# Mutating a nanobody against the probable glycine cleavage system H protein

Target, the probable glycine cleavage system H protein: MGEVPDDLRYTAEHEWVREEGEEVTIGITDFAQNALTEVVWVELPEIGSNVEEMEAFASVESVKSVSEIYAPVAGSVSNINQSLEESPEKINEDPYGSGWICKITVHGGLNPDILLDAASYSALIED

Starting nanobody (VHH), numbered sequentially along the chain: QVQLVETGGGLVQTGGSLRLSCKASGRTSSINAMGWFRQAPGKERDFVAKIYMVIPYKTYADSVKGRFTISRDNASNMVYLLMNNLKPEDTAVYYCAALDVYNVYRVSENEMDYWGQGTQVTVSS

Folding the sequences together gives this model.
Amino acid sequence: MGEVPDDLRYTAEHEWVREEGEEVTIGITDFAQNALTEVVWVELPEIGSNVEEMEAFASVESVKSVSEIYAPVAGSVSNINQSLEESPEKINEDPYGSGWICKITVHGGLNPDILLDAASYSALIED
Amino acid sequence: QVQLVETGGGLVQTGGSLRLSCKASGRTSSINAMGWFRQAPGKERDFVAKIYMVIPYKTYADSVKGRFTISRDNASNMVYLLMNNLKPEDTAVYYCAALDVYNVYRVSENEMDYWGQGTQVTVSS
């Protein structure tokens, strides 16, 4: 049903999380980009802004519709992928690599209650 | 397709308690989250509470925090809303709703795909 890398964590809202010390990198899954179809615009968050766990803080627009992106952690936005402003199709082409959306400096650690491992996320979307 | 049926509504005095139940049937394996919304006469439908089916995450509207508790029993495909310390302003039709795991087209975090018929809750003074 789409690629689900073993080394990432996932939300039930189809975001992926890569841990890099106290910072996480965030994007949407291969499953989500397939369902959205061609991505034509990304509304990126502002660097320095604070987000709460599971708060909508960014959005993706495809030829079909607009979808909110939910913060998988509480923290502050430390970086954004500005290349998505000119090349939003990177989300479709390489959702786990060049299609990354933002990085967040985590406040208070990761919440295991909302993050799924690859096996659990695969089970969620294979139903 | 998913069907949702609410039960447990009724008349209760101020300060009282009620427990609403919602039974999901049909393609229940596709349900990502379930929740409760309410609509008072002459008002828009408002979010009350939501719970995810595969993670222990739940959220509440500010107006009900500390008084209402949402819970689930996945084995029976049931979601409950325990309403304590009820007030006249809680009077409304309460709707159960469910979110499909395949719905990635959400413009609001509380957008839902399936809705029940509703159950009346009336809080008398």

All structures here are predicted, and every binding outcome comes from scoring their interfaces, not from measurement.

## 1. p.Val104Thr + p.Arg106Lys

This CDR3 mutant scores below the starting nanobody, which remains the template. Binder Val104 rests against target His14, Ala35 and Leu36, and binder Arg106 forms a salt bridge with target Glu13. Their replacements only graze the target. Polar threonine may suit the largely nonpolar patch poorly, and lysine keeps the charge without keeping the bridge.

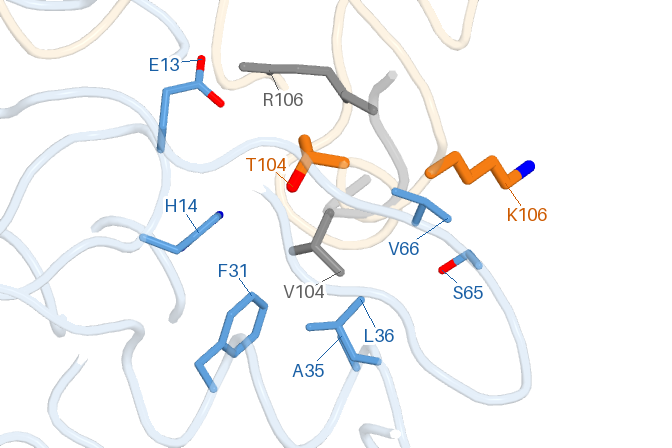
Mutations p.Val104Thr + p.Arg106Lys, with old side chains gray, new ones orange and target residues, including Glu13, His14 and Leu36, blue. Here and below, any dashes link polar atoms that lie close in one sampled model; the text follows the consensus of the predictions, so the two can differ.

## 2. p.Asn32Ser + p.Tyr105Gly

The pair is far inferior by the score. In the template, binder Asn32 hydrogen-bonds to the backbone of target Ala12, while binder Tyr105 lies against target Ala35, Leu36, Lys64 and Ser65. The mutant cannot be placed reliably on the target, so its contacts cannot show which loss matters.

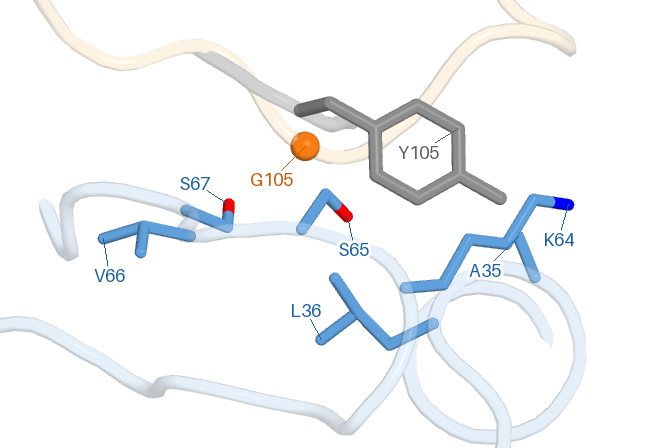
Mutation p.Tyr105Gly beside target Ala35, Leu36, Lys64 and Ser65.

## 3. p.Ser29Ala + p.Glu109Tyr

These mutations leave the score essentially unchanged and are not kept. Binder Tyr109 leans on target Tyr70, as the glutamate does, and adds backbone hydrogen bonds to target Glu68 and Tyr70. Binder position 29 loses a faint contact with target Asp127. The extra bonds bring no evident net benefit.

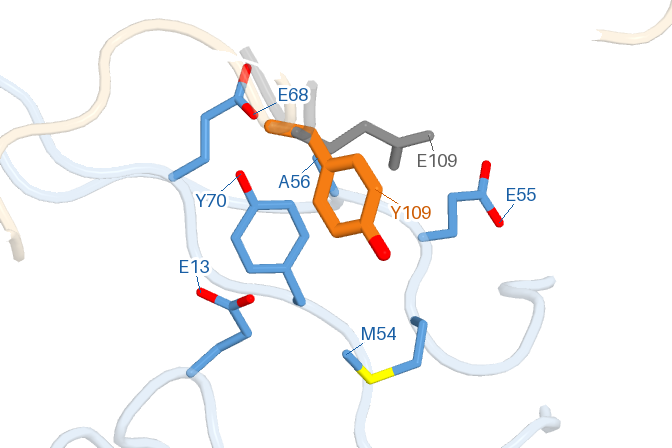
Mutation p.Glu109Tyr near target Glu68 and Tyr70.

## 4. p.Ala33Tyr + p.Tyr105Gly

This combination is computed to be favorable and becomes the template. Binder Tyr33 just reaches target Glu13, where alanine has no lasting contact. Gly105 gives up the tyrosine's packing and hydrogen bonds. Elsewhere, binder Val101 gains target Ile125, and binder Arg106 loses its salt bridge.

The contacts do not readily explain the gain. Since glycine is acceptable here, suspicion for mutant 2 shifts toward p.Asn32Ser, although Tyr33 could be compensating.

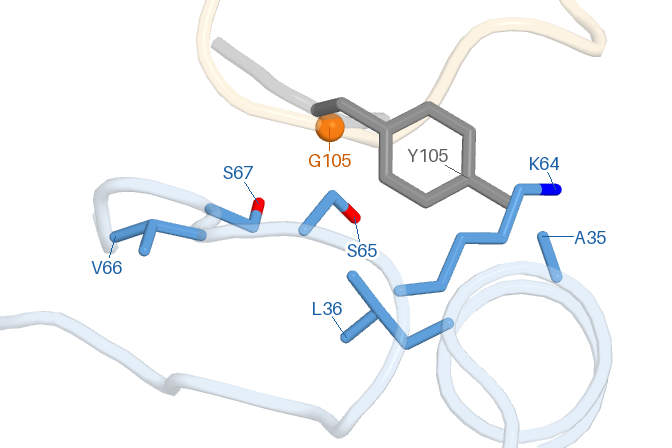
Mutation p.Tyr105Gly with target Leu36, Ser65, Val66 and Ser67.

## 5. p.Ser30Arg + p.Tyr102Phe

The mutant scores above the template, and both mutations carry forward. Binder Arg30 turns a marginal contact with target Asp127 into a salt bridge. Binder Phe102 loses the tyrosine's hydrogen bonds to the target backbone but still sits against target Phe31 and Asp127. The bridge from binder Arg106 to target Glu13 also returns. Positive charge plausibly suits the target's acidic C terminus, though neither mutation is tested alone.

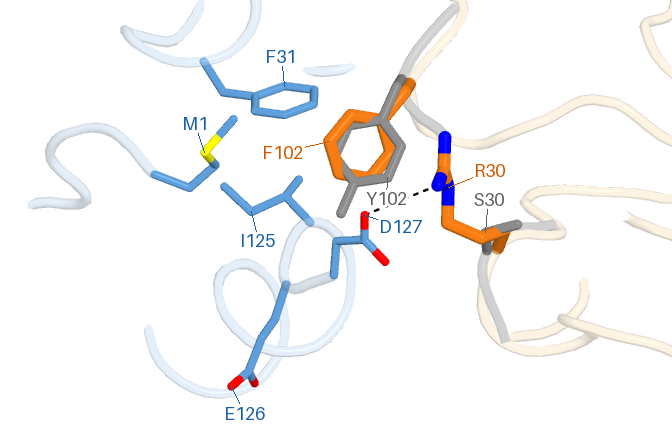
Mutations p.Ser30Arg + p.Tyr102Phe with target Phe31, Ile125 and Asp127.

## 6. p.Asn32Ser + p.Pro56Asn

Together these are predicted to weaken binding. Binder Asn56 keeps proline's contact with target Asp113 and adds a hydrogen bond between their backbones. Binder Ser32, however, loses the bond to target Ala12, perhaps because serine is too short to make it.

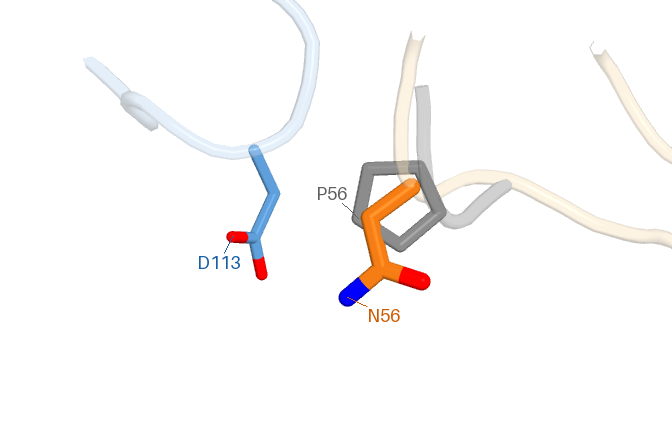
Mutation p.Pro56Asn next to target Asp113.

## 7. p.Arg27Tyr + p.Tyr52His

This mutant falls far below the template in score. It replaces binder Arg27, which pairs with target Asp127, and binder Tyr52, which contacts target Ala12, Glu13 and Met54 and hydrogen-bonds to that glutamate. Either loss could be costly, but the new complex is too uncertain to interpret.

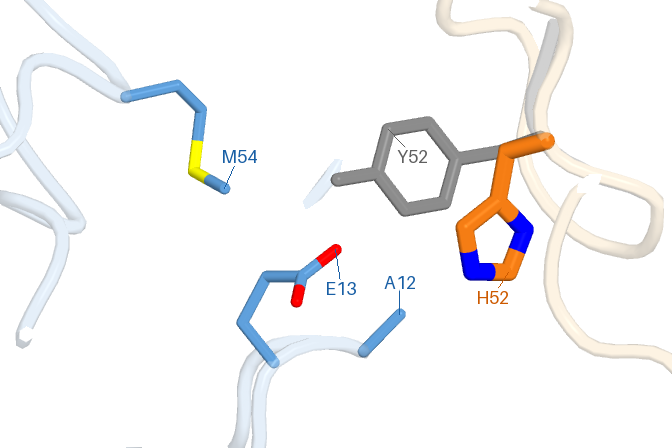
Mutation p.Tyr52His with target Ala12, Glu13 and Met54.

## 8. p.Asn32Ser + p.Phe102Ile + p.Val107Leu

The triple mutation is computed to be strongly unfavorable. No dependable binding mode emerges. In the template, binder Val107 only brushes target Val66 and Glu68, so the likelier losses are binder Asn32's bond to target Ala12 and the Phe102 ring's contact with target Phe31.

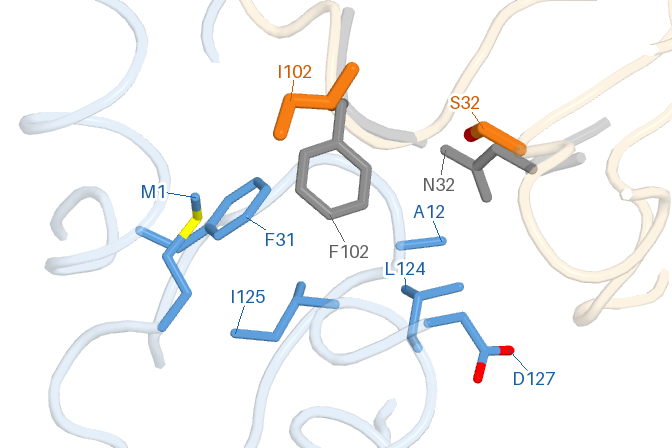
Mutations p.Asn32Ser + p.Phe102Ile near target Ala12, Phe31 and Asp127.

## 9. p.Asn32Tyr + p.Gly105Val + p.Arg106Asn

By the score, this mutant is greatly inferior. It puts a bulky ring at the position facing target Ala12, stiffens CDR3 near target Ser65, and removes the charge that pairs with target Glu13. With no trustworthy model of the complex, these effects cannot be separated.

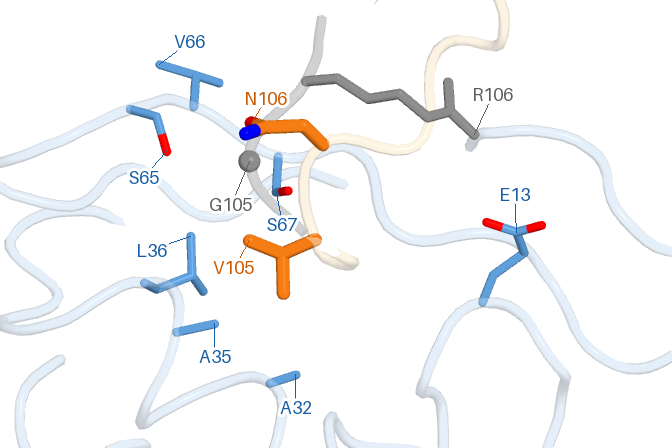
Mutations p.Gly105Val + p.Arg106Asn with target Glu13, Leu36, Ser65 and Val66.

## 10. p.Pro56Arg + p.Leu99Arg + p.Val104Ile

These mutations are predicted to strengthen binding greatly, and all three enter the template. Binder Arg56 adds a salt bridge and a backbone hydrogen bond to the existing contact with target Asp113. Binder Ile104 keeps target Phe31, Ala35 and Leu36 and gains His14, while giving up Ala32 and a backbone bond to Ser67. Binder Arg99 has no stable partner on the target.

Packing also spreads, with binder Ile55 reaching target Ala12 and binder Phe102 reaching target Glu126. Better charge pairing and a fuller hydrophobic fit may both contribute.

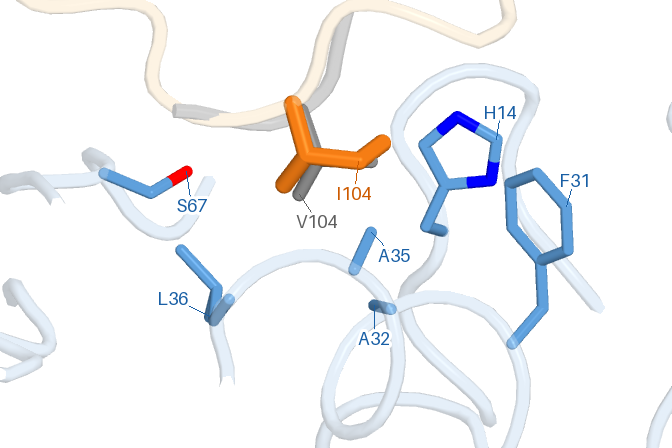
Mutation p.Val104Ile among target His14, Phe31, Ala35 and Leu36.

## 11. p.Tyr57Arg + p.Ser108Ala

The pair scores below the new template. Binder Arg57 still lies against target Met54 and Ile114, but binder Tyr52 loses its contact with that methionine. Binder position 108 is peripheral before and after. An aromatic ring probably suits these nonpolar target residues better than a charged side chain does.

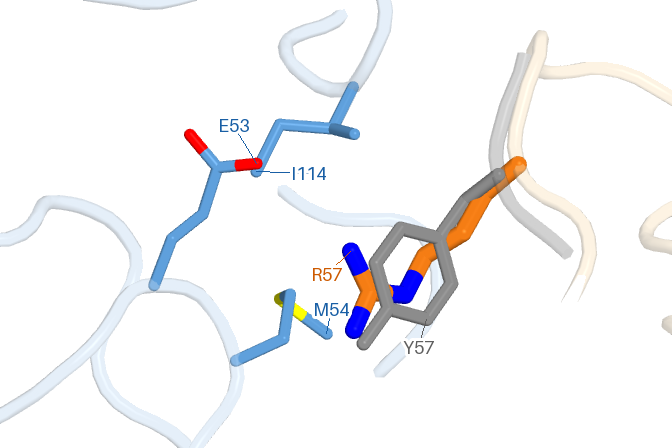
Mutation p.Tyr57Arg beside target Glu53, Met54 and Ile114.

## 12. p.Arg30Ser + p.Gly105Tyr

These two reversions score about level with the template, which stays. Binder Ser30 loses the salt bridge to target Asp127, while binder Tyr105 gains packing against target Ser65 and Val66. The effects may cancel, or both may be small.

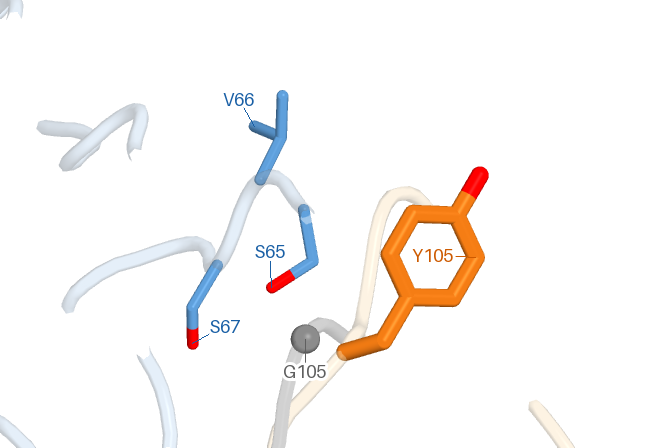
Mutation p.Gly105Tyr with target Ser65, Val66 and Ser67.

## 13. p.Tyr33Ala + p.Ile55Val + p.Arg56Asn

Much weaker binding is predicted for this mutant. Binder Ala33 loses a light touch on target Glu13, and the shorter Val55 retains target Ile114 and Leu116 but not Ala12. Binder Asn56 keeps the backbone bond to target Asp113 without the salt bridge. A new bridge from binder Arg99 to target Glu13 does not make up the difference.

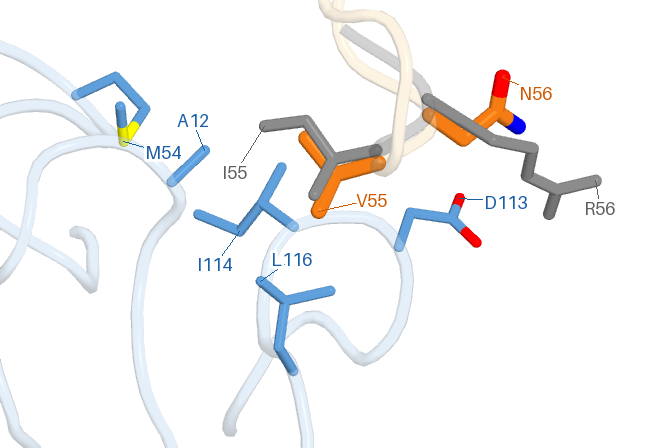
Mutations p.Ile55Val + p.Arg56Asn with target Ala12, Asp113, Ile114 and Leu116.

## 14. p.Ile55Val + p.Arg56Asn + p.Arg99Ile

This set also scores far below the template. Binder Val55 now keeps isoleucine's partners, Asn56 again lacks the bridge to target Asp113, and position 99 still makes no lasting contact. As in mutant 13, binder Tyr52 loses target Met54 and binder Phe102 loses target Glu126. The shared CDR2 mutations are the likely cause, though their separate roles are unresolved.

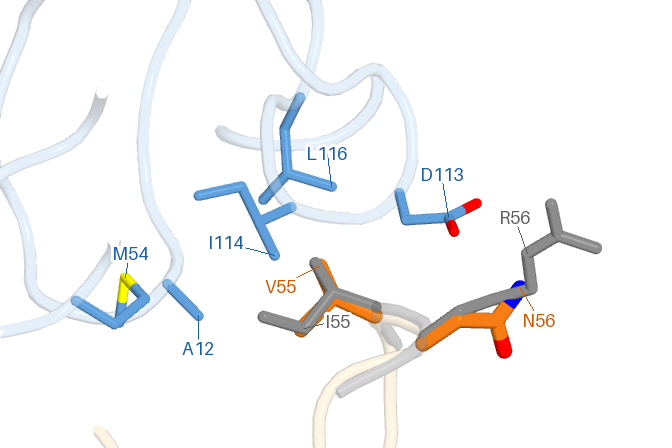
Mutations p.Ile55Val + p.Arg56Asn near target Met54, Asp113 and Ile114.

## 15. p.Tyr33Trp + p.Tyr52Lys

The computed effect is strongly unfavorable. The mutant's position on the target is uncertain. Binder Tyr33 has little contact to lose, whereas Tyr52 packs across target Ala12, Glu13 and Met54. Taken with mutant 7, this suggests that neither lysine nor histidine replaces the ring and hydroxyl of Tyr52.

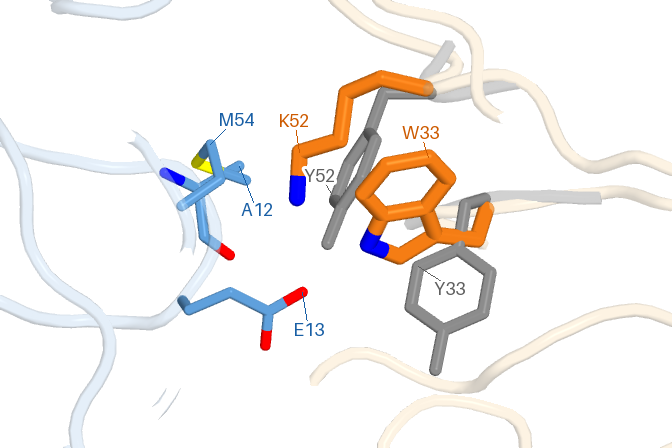
Mutations p.Tyr33Trp + p.Tyr52Lys, overlaid on the template's pose, with target Ala12, Glu13 and Met54.

## 16. p.Arg56Ile + p.Arg106His + p.Val107His

The score hardly moves, and the template is retained. Binder Ile56 keeps the packing and backbone bond with target Asp113. Binder His106 exchanges arginine's contacts with target Glu13, Glu68 and Tyr70 for a backbone bond to target Val66, which binder His107 no longer contacts.

Both salt bridges vanish at no clear cost, so neither appears essential. Lost charge at position 56 is therefore unlikely to explain mutants 13 and 14 alone, which draws attention to Ile55.

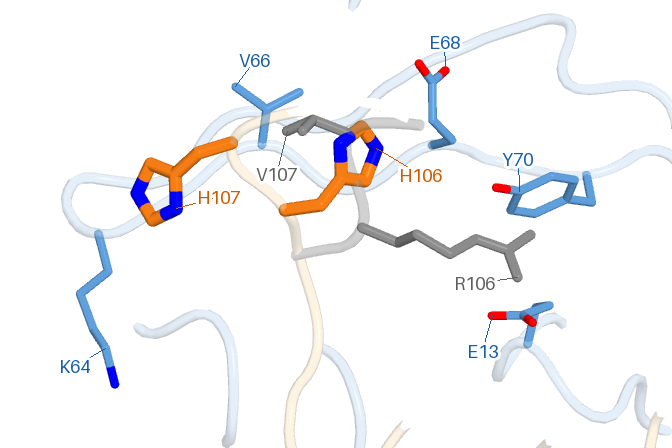
Mutations p.Arg106His + p.Val107His with target Glu13, Val66, Glu68 and Tyr70.

## 17. p.Phe102Ile + p.Glu109Asn

This mutant is inferior by the score. Binder Ile102 holds on to target Phe31 but loses Ile125, Glu126 and Asp127. Binder position 109 only skims target Glu68 and Tyr70 with either residue. A broad ring seems better able than a branched chain to span target Phe31 and the C terminus.

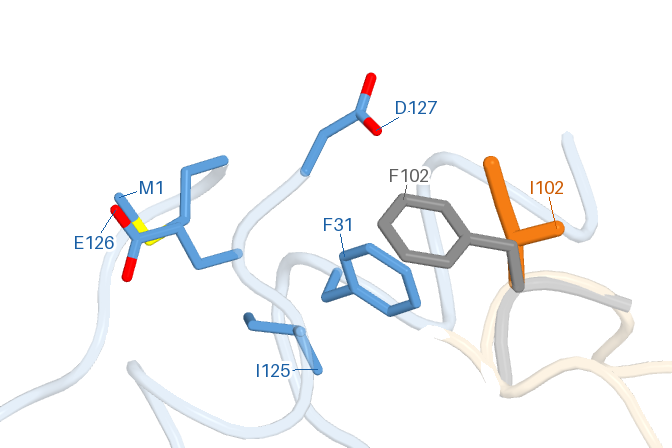
Mutation p.Phe102Ile with target Phe31, Ile125, Glu126 and Asp127.

## 18. p.Asn32Leu + p.Arg56Pro

The pair is predicted to weaken binding sharply. Binder Leu32 touches target Ala12 and Leu124, but its side chain cannot hydrogen-bond. Binder Pro56, lacking both charge and a backbone NH, keeps only packing against target Asp113. Binder Ile55 also loses target Leu116, and binder Arg106 loses its salt bridge. Nonpolar contact apparently does not replace the lost hydrogen bonds.

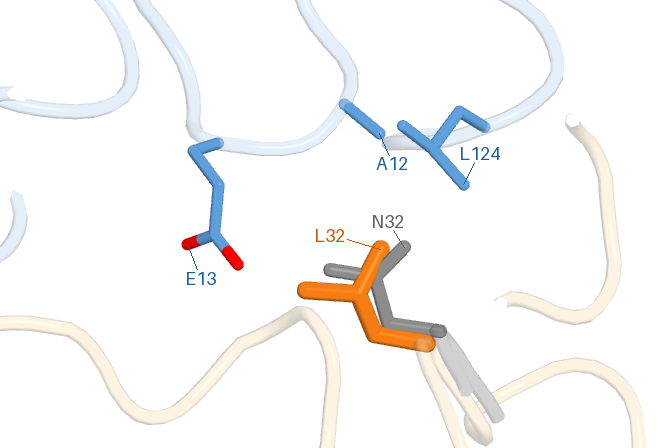
Mutation p.Asn32Leu beside target Ala12, Glu13 and Leu124.

## The final design and what the target favors

Mutant 10 is the best design overall, scoring far above the start with a confidently predicted interface. It carries p.Ser30Arg + p.Ala33Tyr + p.Pro56Arg + p.Leu99Arg + p.Tyr102Phe + p.Val104Ile + p.Tyr105Gly.

Final sequence: QVQLVETGGGLVQTGGSLRLSCKASGRTSRINYMGWFRQAPGKERDFVAKIYMVIRYKTYADSVKGRFTISRDNASNMVYLLMNNLKPEDTAVYYCAARDVFNIGRVSENEMDYWGQGTQVTVSS

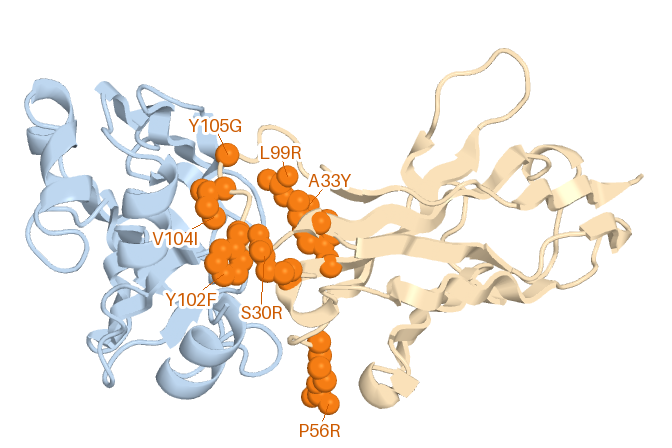
The whole final complex, with the target pale blue, the binder pale orange and side chains that differ from the start as orange spheres.

The predictions favor hydrophobic packing from two binder loops. In CDR3, this means an aromatic ring at 102 against target Phe31 and the C terminus, and isoleucine at 104 against target His14, Phe31, Ala35 and Leu36. In CDR2, it means Tyr52, Ile55 and Tyr57 covering target Ala12, Met54, Ile114 and Leu116.

They also favor hydrogen bonds to the target backbone, from binder Asn32 to target Ala12 and from the main chain of binder position 56, as arginine or isoleucine, to target Asp113. Binder arginines at 27, 30, 56 and 106 complement the acidic surface, although the last three are each replaced in mutants that score about the same. Binder position 105 accepts glycine or tyrosine.

The predictions argue against replacing binder Asn32 or Tyr52, shortening Ile55, placing arginine at 57, removing the ring at 102 or putting polar threonine at 104. Every mutant combines mutations, so these preferences for single positions remain inferences.